# Shaping a minibinder for a PadR family regulator

The site on this target, a bacterial PadR family transcriptional regulator, poses a mixed chemical problem. Aromatic and other nonpolar side chains lie among arginines and acidic groups, so a binder must cover greasy surface while leaving nearby charges a partner or access to water.

Target sequence: MQQKSKRQLLAGESRGSCVDYSIMEYREMRPPLRGFPVEFAALGFLIEEPMHGYALRARIEDGLGPLWQVASSQLYQVLHRLEEQQCVSKSDEAPSSGPSKKIYRATEEGVKAFWEWAQEPVDTMRNVRVEFAAKLYFLRRLKPSAVSTLIDRQLGALEAIEDRVTSEGRKSSDDPVLNEAWLKFQQATITCFYRWLSAHRTRLSMPKEIEE

Starting binder, 93 residues: DEDEDDEDEEEEEENEERNEKTLKQMNELLKQMVKVADRGDPTEEEVIKLQVSFFDIFFSIPDENDEFWEMFFFLQALLFMIMEELRDQEEAQ

Here is the predicted structure of the unmutated complex.
């Protein structure tokens, strides 16, 4: 048992590192908040229906709220970036009278970027909980026929992820015993996700409801 | 008299219900893992069921709840031990 290395790690963190998250809790399964491309979540809902920013925030909370909570100011920053990238547009076309409403709409470029993102597997385990789940959410709603392909691509990508983890080895410390333990946890986690995808492939590929 | 607070209270009740369901799933999985570990000689079918249940829980954990994440990581370690035992049995063939 490496009591000294844990104590030393905590002591090293005392220099003003963010104490809100522990290094011990941020392994592959609970990544720091960030790295999820929130722009694609906003695009996915706007592809489904053009809408006001406040309506978009409500849709995000309804559809992805357990996985991702977004503040209004955050969302408008996202929409501003998407507009700068020409992935959304604002419509000021109100009726000939009265104040205009800002209706956001995915552009052709935004739609293309969204579908390129949604159909690609994630390439690290850090992106499984939120990003992969978001891809599944949108594909099941907007393009169910693509779900089995995404799952098959993701299963294939896990082999490459495992090879990279094994060949690079995670150098999180100068303690080779701890580094090996981390590698084994990463490999076990990849195996569990592989089994989960395989077990749920058929169910996730079925449309939510089939009209009879 | 606190009628504006109903919306916040309703959201908190829904969150607590989800958390209670997730905690029940975690406890049930723990019981299953302990049973398999105590008996020894896990089968591949048993291990796959544990792996799938483990990842079902992964997608249900409230993001900001440290206690749920600590319990989840404990389950991960126990699952890893069971997976290693299965691998050791297969290599001993």
């Amino acid at each position: 048992m490496q009591q000294k290395s844990k104590r030393q790690l905590l002591a090293g963190e005392s220099r003003g590192s963010c104490v809100d998250y522990s290094i011990m809790e941020y392994r592959e399964m609970r990544p720091p908040l960030r790295g999820f491309p929130v722009e694609f979540a906003a695009l996915g809902f706007l592809i489904e229906e053009p809408m006001h920013g406040y309506a978009l925030r409500a849709r995000i909370e309804d559809g992805l709220g357990p996985l991702w909570q977004v503040a209004s100011s955050q969302l408008y920053q996202v929409l501003h970036r998407l507009e700068e990238q020409q992935c959304v547009s604002k419509s000021d076309e109100a009726p000939s009278s009265g104040p205009s409403k800002k209706i956001y709409r995915a552009t052709e470029e935004g739609v293309k970027a969204f579908w390129e993102w949604a159909q690609e597997p994630v390439d690290t385990m850090r992106n499984v909980r939120v990003e992969f789940a978001a891809k599944l959410y949108f594909l099941r709603r907007l393009k169910p026929s693509a779900v089995s392909t995404l799952i098959d691509r993701q299963l294939g990508a896990l082999e490459a992820i495992e090879d990279r983890v094994t060949s690079e080895g995670r150098k999180s410390s100068d303690d080779p015993v701890l580094n090996e333990a981390w590698l084994k946890f990463q490999q076990a986690t990849i195996t569990c996700f592989y089994r989960w995808l395989s077990a749920h492939r058929t169910r996730l590929s079925m449309p939510k409801e089939i009209e009879e | 008299d606190e009628d504006e607070d109903d919306e916040d209270e309703e959201e908190e009740e829904e969150n607590e219900e989800r958390n209670e369901k997730t905690l029940k799933q975690m406890n049930e999985l723990l019981k299953q893992m302990v049973k398999v570990a105590d008996r020894g000689d896990p089968t591949e079918e048993e291990v796959i069921k544990l792996q799938v249940s483990f990842f079902d829980i992964f997608f249900s954990i409230p993001d900001e709840n440290d206690e749920f994440w600590e319990m989840f990581f404990f389950l991960q370690a126990l699952l890893f031990m069971i997976m290693e035992e299965l691998r050791d049995q297969e290599e001993a063939q």

All structures and binding changes here are a computational model's predictions, not observations. Each mutant is built from, and compared with, the best design so far, called the reference.

## 1. F73R

Problem: What is the expected affinity change for the F73R mutant?

Solution: An increase, so F73R is carried forward. Phe73, in the binder's third helix, packs against the target's Met29, whereas Arg73 makes no lasting contact. The contacts don't explain the gain, though a charged side chain may suit a partly exposed position.

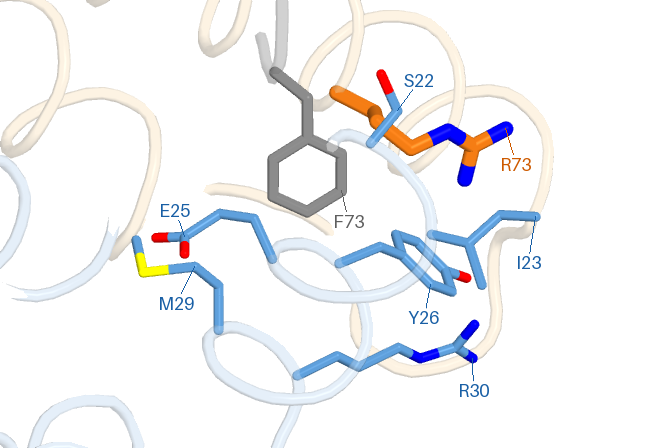
F73R beside the target's Tyr26, Met29 and Arg30, with the old side chain gray, the new one orange and target residues blue. These views use one predicted model apiece and draw its polar contacts as dashes; the description keeps to bonds found in a majority of the models.

## 2. M83L

Problem: Where is M83L predicted to stand relative to the reference?

Solution: Behind it. Met83, in the third helix, lies against the target's Ala188, Thr191 and Cys192. Leucine loses these contacts, probably because its shorter, branched chain cannot reach them. A new hydrogen bond from the binder's Gln51 to the target's Arg195 does not compensate.

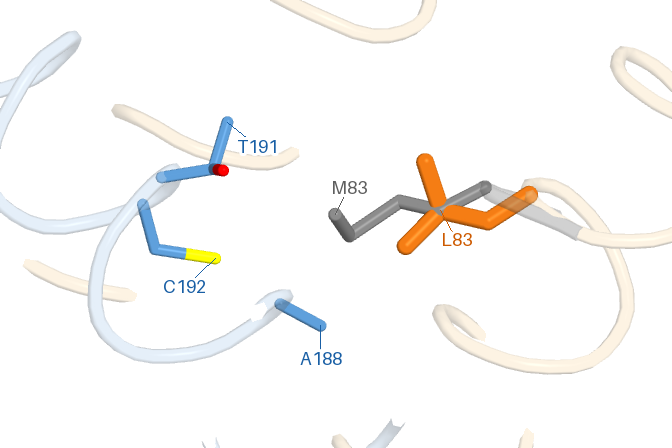
M83L with the target's Ala188, Thr191 and Cys192.

## 3. F59Y

Problem: Does F59Y compromise predicted binding?

Solution: Yes, severely. Phe59, in the second helix, nestles among the target's Val128, Arg129, Ala133 and Trp196. The mutant has no reliable bound structure. Tyrosine adds only a hydroxyl, which suggests that this pocket lacks the room or the hydrogen-bond partner for one.

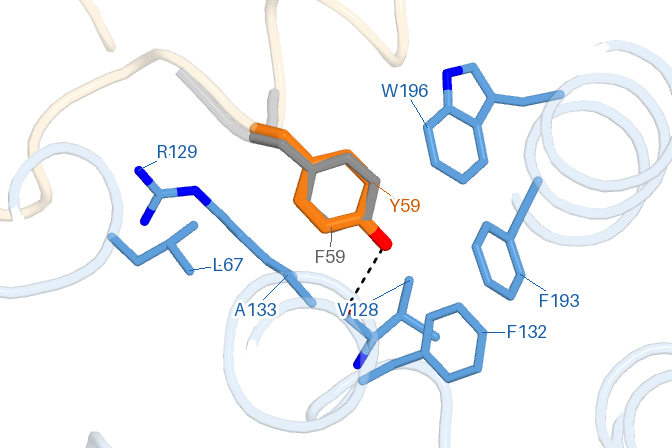
F59Y with the target's Val128, Arg129, Ala133 and Trp196.

## 4. D5Y

Problem: How does computed binding shift, if at all, with D5Y?

Solution: It doesn't shift appreciably, and the reference stays. Position 5, in the binder's first helix, makes no steady contact as either aspartate or tyrosine, so the new ring apparently has nothing to cover.

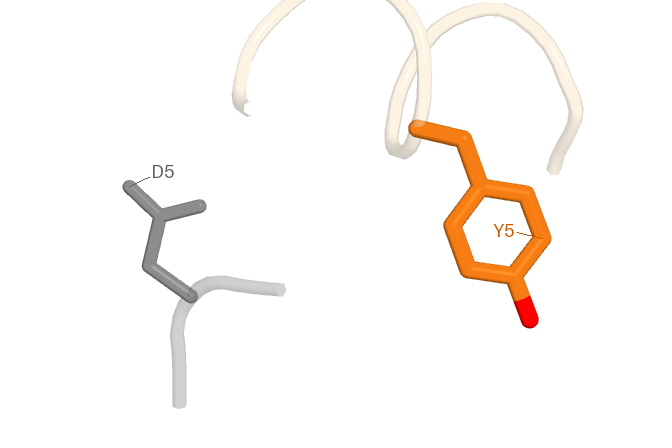
D5Y, with the old binder laid onto the new pose and no target residue close enough to draw.

## 5. Q76N

Problem: How does Q76N alter modelled recognition of the target?

Solution: Recognition worsens sharply. Gln76, in the third helix, rests on the target's Phe185, and with asparagine the binder cannot be placed reliably. The amide is retained on a chain one carbon shorter, so reach may be what matters.

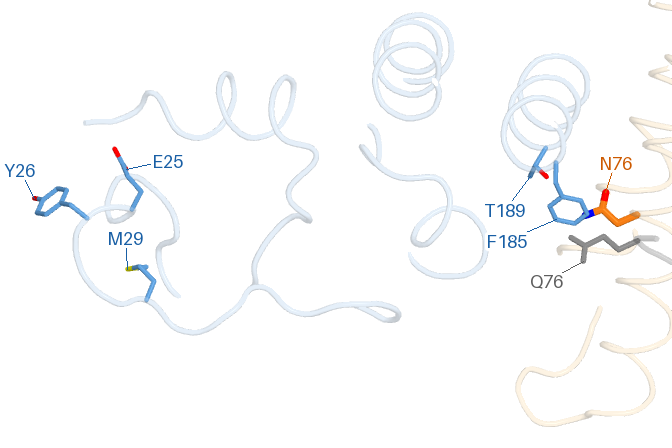
Q76N with the target's Met29, Phe185 and Thr189.

## 6. D66L and E84N

Problem: What is the expected affinity change for the D66L/E84N mutant?

Solution: A large decrease, with no dependable pose. In the reference's third helix, Asp66 forms a salt bridge with the target's Arg30, while Glu84 only grazes its Lys184. Losing the bridge is a plausible cause, but both substitutions remove an acid near a positive charge, and their effects cannot be separated.

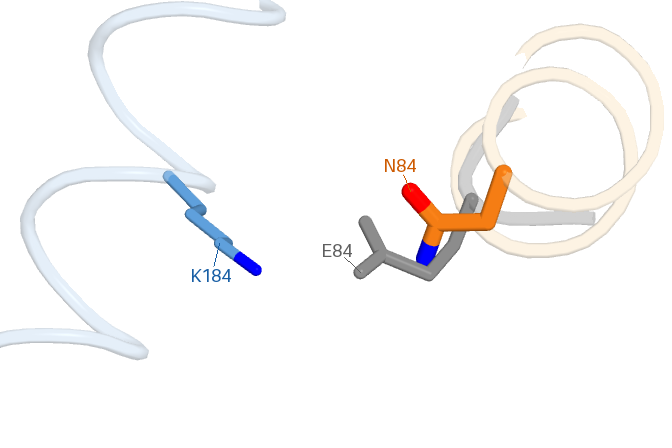
E84N with the target's Lys184.

## 7. E11T and Q51M

Problem: Where does E11T/Q51M stand against the reference in predicted binding?

Solution: Far behind, without a trustworthy complex. Glu11, in the first helix, sits near the like charge of the target's Glu61. Gln51, in the second, packs against its Cys192 and Arg195. Threonine could ease repulsion but favors helices less, and methionine gives up a polar amide beside an arginine. Either change could be responsible.

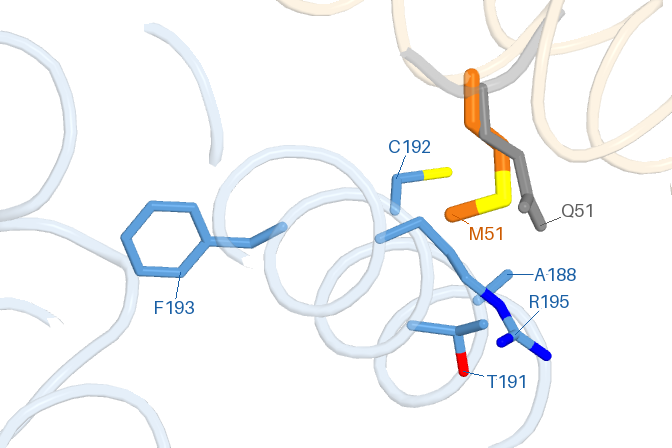
Q51M, laid onto the earlier design's pose, with the target's Cys192 and Arg195.

## 8. F55L and F58E

Problem: Does F55L/F58E compromise modelled binding?

Solution: Yes, heavily, and no convincing pose remains. In the second helix, Phe55 contacts the target's Cys192, Phe193 and Trp196. Phe58 covers its Met29 and Arg129 and hydrogen-bonds to that arginine through the backbone. Glutamate might seem a natural partner for arginine, but removing both rings probably costs too much packing. Neither substitution can be blamed alone.

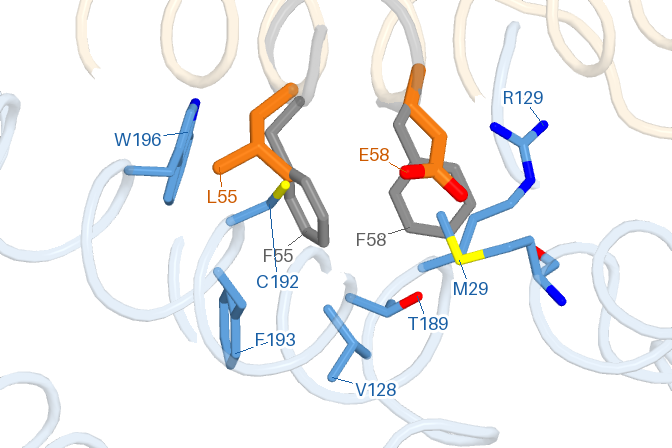
F55L and F58E, laid onto the earlier design's pose, with the target's Met29, Arg129, Phe193 and Trp196.

## 9. S60A

Problem: How does predicted binding shift, if at all, with S60A?

Solution: It shifts upward, and S60A joins the reference. Serine and alanine both just brush the target's Pro66, so the contacts offer no explanation. Alanine favors helices and may steady the end of the binder's second helix.

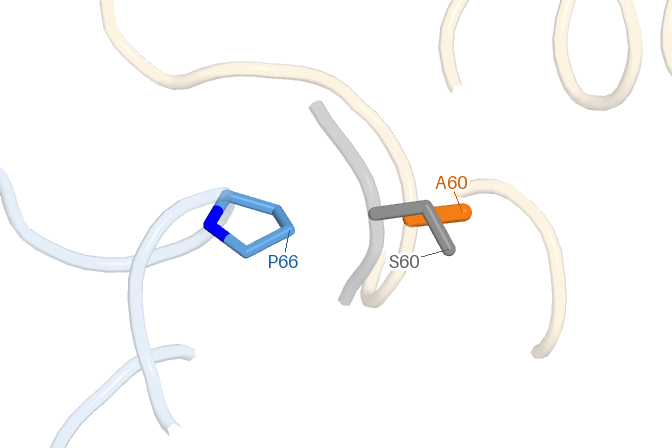
S60A with the target's Pro66.

## 10. F59M

Problem: How does F59M alter computed recognition?

Solution: Recognition worsens. Methionine keeps the binder's contacts with the target's Arg129, Ala133 and Trp196 but loses Val128. Taken with F59Y, this suggests a pocket that prefers to be filled by a flat, wholly nonpolar ring.

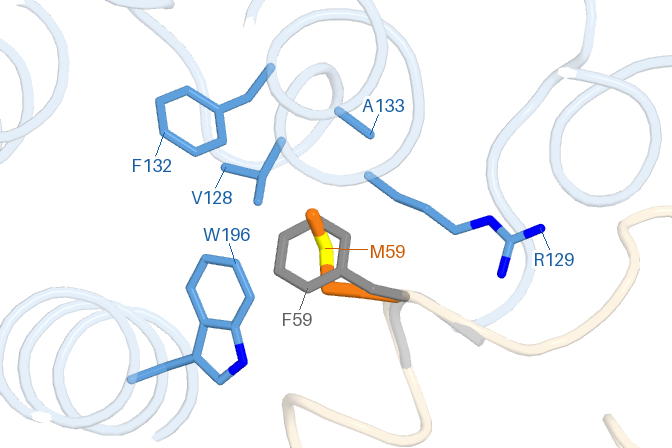
F59M with the target's Val128, Arg129, Ala133 and Trp196, the old binder laid onto the new pose.

## 11. V52I

Problem: What is the expected affinity change for V52I?

Solution: A decrease. Valine and isoleucine at this second-helix position both touch the target's Arg195, Trp196, Ala199 and His200. The unchanged partners don't account for the loss, although the extra carbon may crowd a snug space.

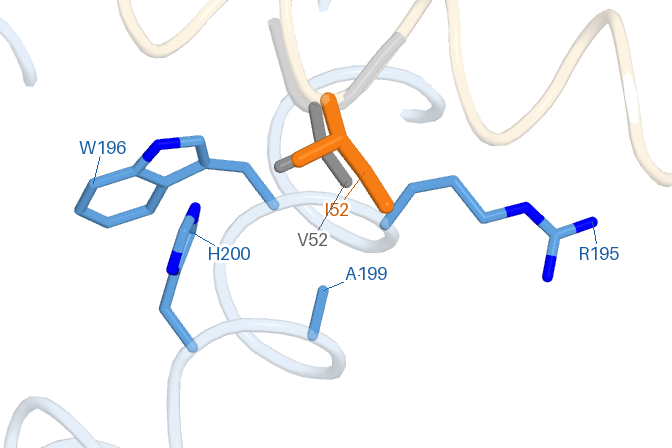
V52I with the target's Arg195, Trp196, Ala199 and His200.

## 12. F55H and A60G

Problem: Where is F55H/A60G predicted to stand relative to the reference?

Solution: Far behind, with its placement uncertain. The binder's Phe55 packs against the target's Val128, Cys192, Phe193 and Trp196, a nonpolar setting that may not suit a smaller, polar histidine. Ala60 only skims the target's Pro66, but glycine could loosen the helix. Both may contribute.

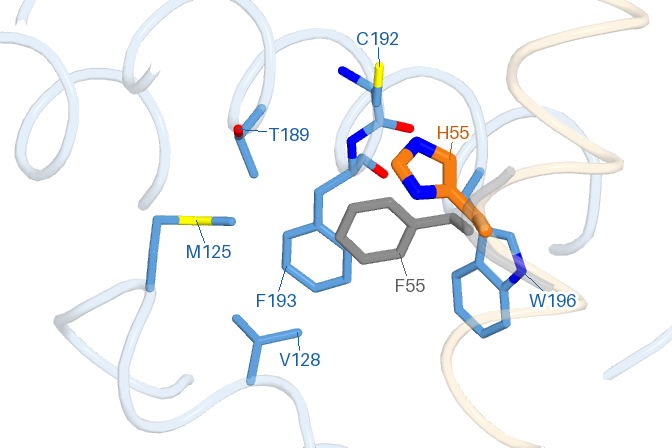
F55H, laid onto the earlier design's pose, with the target's Val128, Cys192, Phe193 and Trp196.

## 13. F58Y and M81A

Problem: Does F58Y/M81A compromise predicted binding?

Solution: No, it's an improvement, and both substitutions are kept. Tyr58 preserves the packing and backbone hydrogen bond with the target's Arg129 and adds contact with its Met29, which Phe58 lacks in this reference. The binder's Trp69 also gains Met29, while Phe55 trades the target's Val128 for Thr189. Position 81, in the third helix, has no steady contact either way. Tyrosine is the more obvious contributor, but its effect is not isolated.

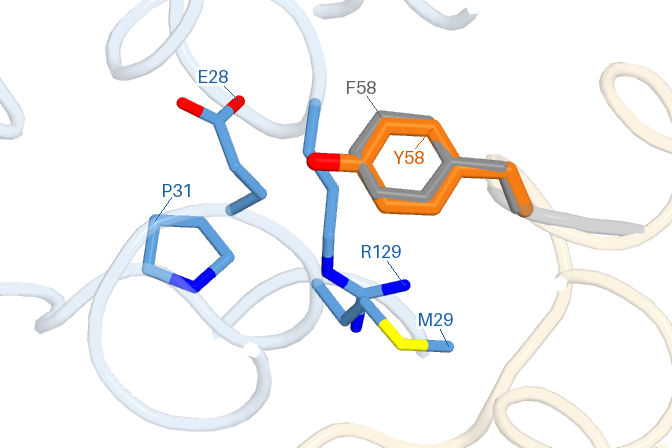
F58Y with the target's Met29, Pro31 and Arg129, the old binder laid onto the new pose.

## 14. F55A

Problem: How does modelled binding shift, if at all, with F55A?

Solution: It shifts steeply downward, leaving no credible pose. Alanine removes the ring that covers the target's Thr189, Cys192, Phe193 and Trp196, presumably opening a cavity. Made alone, this substitution points to the binder's Phe55 as an anchor.

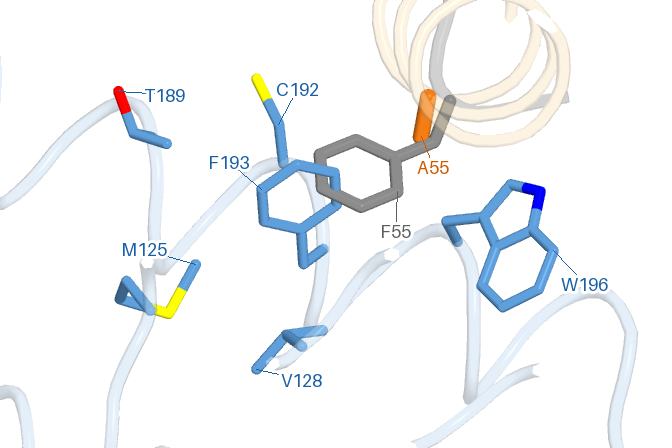
F55A with the target's Thr189, Cys192, Phe193 and Trp196.

## 15. V52T and F55W

Problem: How does V52T/F55W alter predicted recognition?

Solution: Recognition worsens greatly, and the bound arrangement is unresolved. The binder's Val52 and Phe55 both press on the target's Trp196. Threonine brings a hydroxyl into that packing, and tryptophan may overfill the space beside the target's Phe193. Either could disrupt the fit.

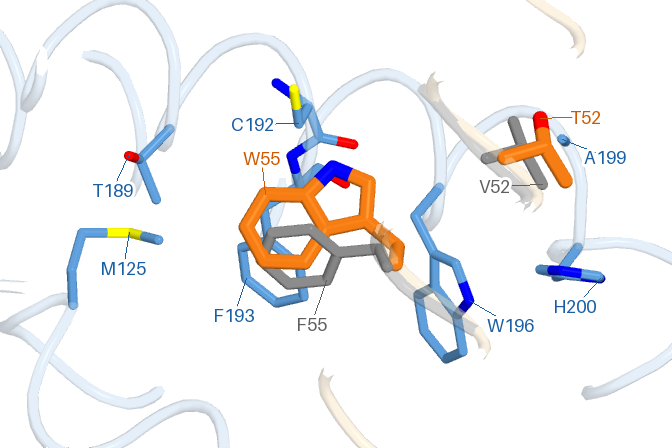
V52T and F55W, laid onto the earlier design's pose, with the target's Phe193, Trp196, Ala199 and His200.

## 16. M83F

Problem: What is the expected affinity change for M83F?

Solution: A decrease. Phenylalanine retains the target's Ala188 but loses Thr191 and Cys192. The binder's Val52, Phe54 and Phe55 lose contact with Arg195, Cys192 and Thr189, respectively, although its Gln51 gains a hydrogen bond to Arg195 and its Phe80 reaches Lys184. With leucine also falling short, methionine's long, flexible chain seems to fit best.

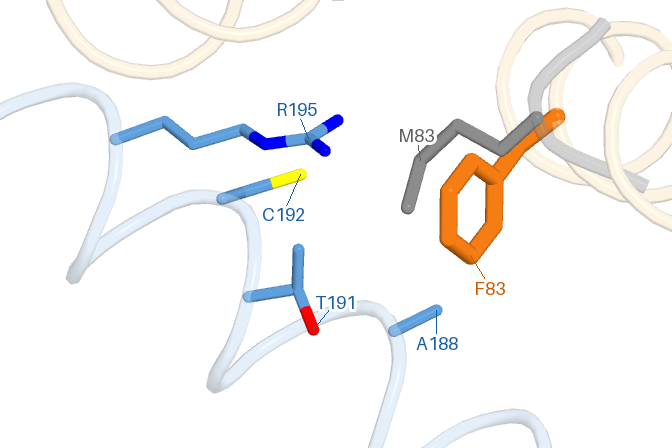
M83F with the target's Ala188, Thr191 and Cys192.

## 17. E7Q and E70D

Problem: Where does E7Q/E70D stand against the reference in computed binding?

Solution: About level, so neither substitution is kept. Glutamine at position 7, in the first helix, loses a glancing contact with the target's Tyr54. Position 70, in the third, has no lasting partner before or after. The binder's Arg73 gains a salt bridge with the target's Glu28, without clear net benefit.

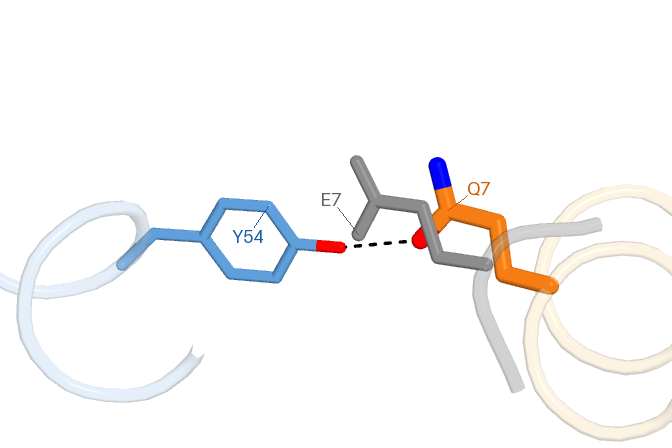
E7Q with the target's Tyr54.

## 18. E7D and D63W

Problem: Does E7D/D63W compromise predicted binding?

Solution: No, it roughly matches the reference, which stays. Asp7 loses the faint touch on the target's Tyr54. In the binder's loop, Trp63 gives up Asp63's salt bridge with Arg129 and backbone hydrogen bond with Pro66, but keeps the backbone bond to Arg30. It packs against the target's Pro31 and Leu33 and hydrogen-bonds to the Pro31 backbone, while the binder's Trp69 moves from Met29 to Pro31. New packing may offset the lost polar contacts.

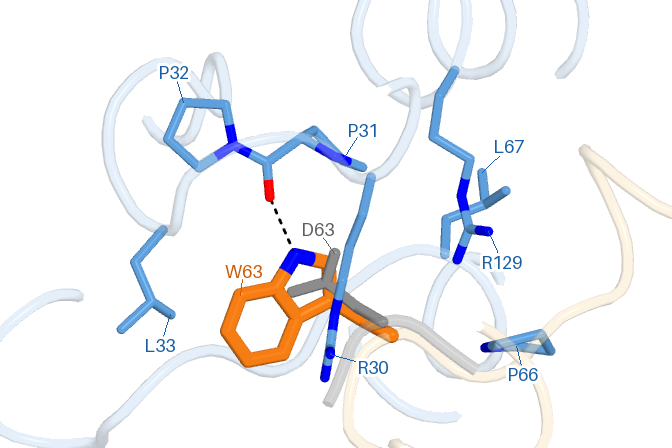
D63W with the target's Arg30, Pro31, Leu33 and Arg129.

## The resulting design

The best design carries F58Y, S60A, F73R and M81A. It is predicted to bind far better than the start, with a confidently modelled interface.

Final sequence: DEDEDDEDEEEEEENEERNEKTLKQMNELLKQMVKVADRGDPTEEEVIKLQVSFFDIYFAIPDENDEFWEMFRFLQALLFAIMEELRDQEEAQ

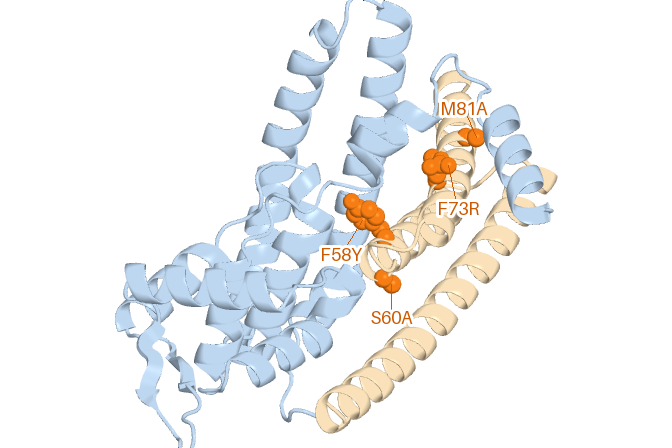
The final complex, with the target pale blue, the binder pale orange and side chains that differ from the start as orange spheres.

## What this target wants from a binder

The predictions favor a closely fitted nonpolar core on the binder's second helix: Phe55 against the target's Phe193 and Trp196, Phe59 between its Val128, Arg129, Ala133 and Trp196, and compact Val52 beside its Ala199. Position 58 suits an aromatic ring over the target's Met29 and Arg129, with tyrosine favored in combination with Ala81.

On the third helix, they favor the reach of Gln76 and Met83, the latter lying along the target's Ala188, Thr191 and Cys192. Ala60 and Arg73 are preferred despite little direct contact.

Polar contacts surround this core in the model. The binder's Glu44 pairs with Arg195, Asp66 with Arg30 and Asp63 with Arg129, while Asp56 hydrogen-bonds to Trp196 and His200. None is tested alone, and Asp63 appears replaceable by tryptophan.

The predictions argue against removing the ring at 55, adding a hydroxyl or dropping the ring at 59, enlarging 52, shortening 76, or placing a branched or aromatic side chain at 83. The changes tried at peripheral positions 5, 7 and 70 offer little.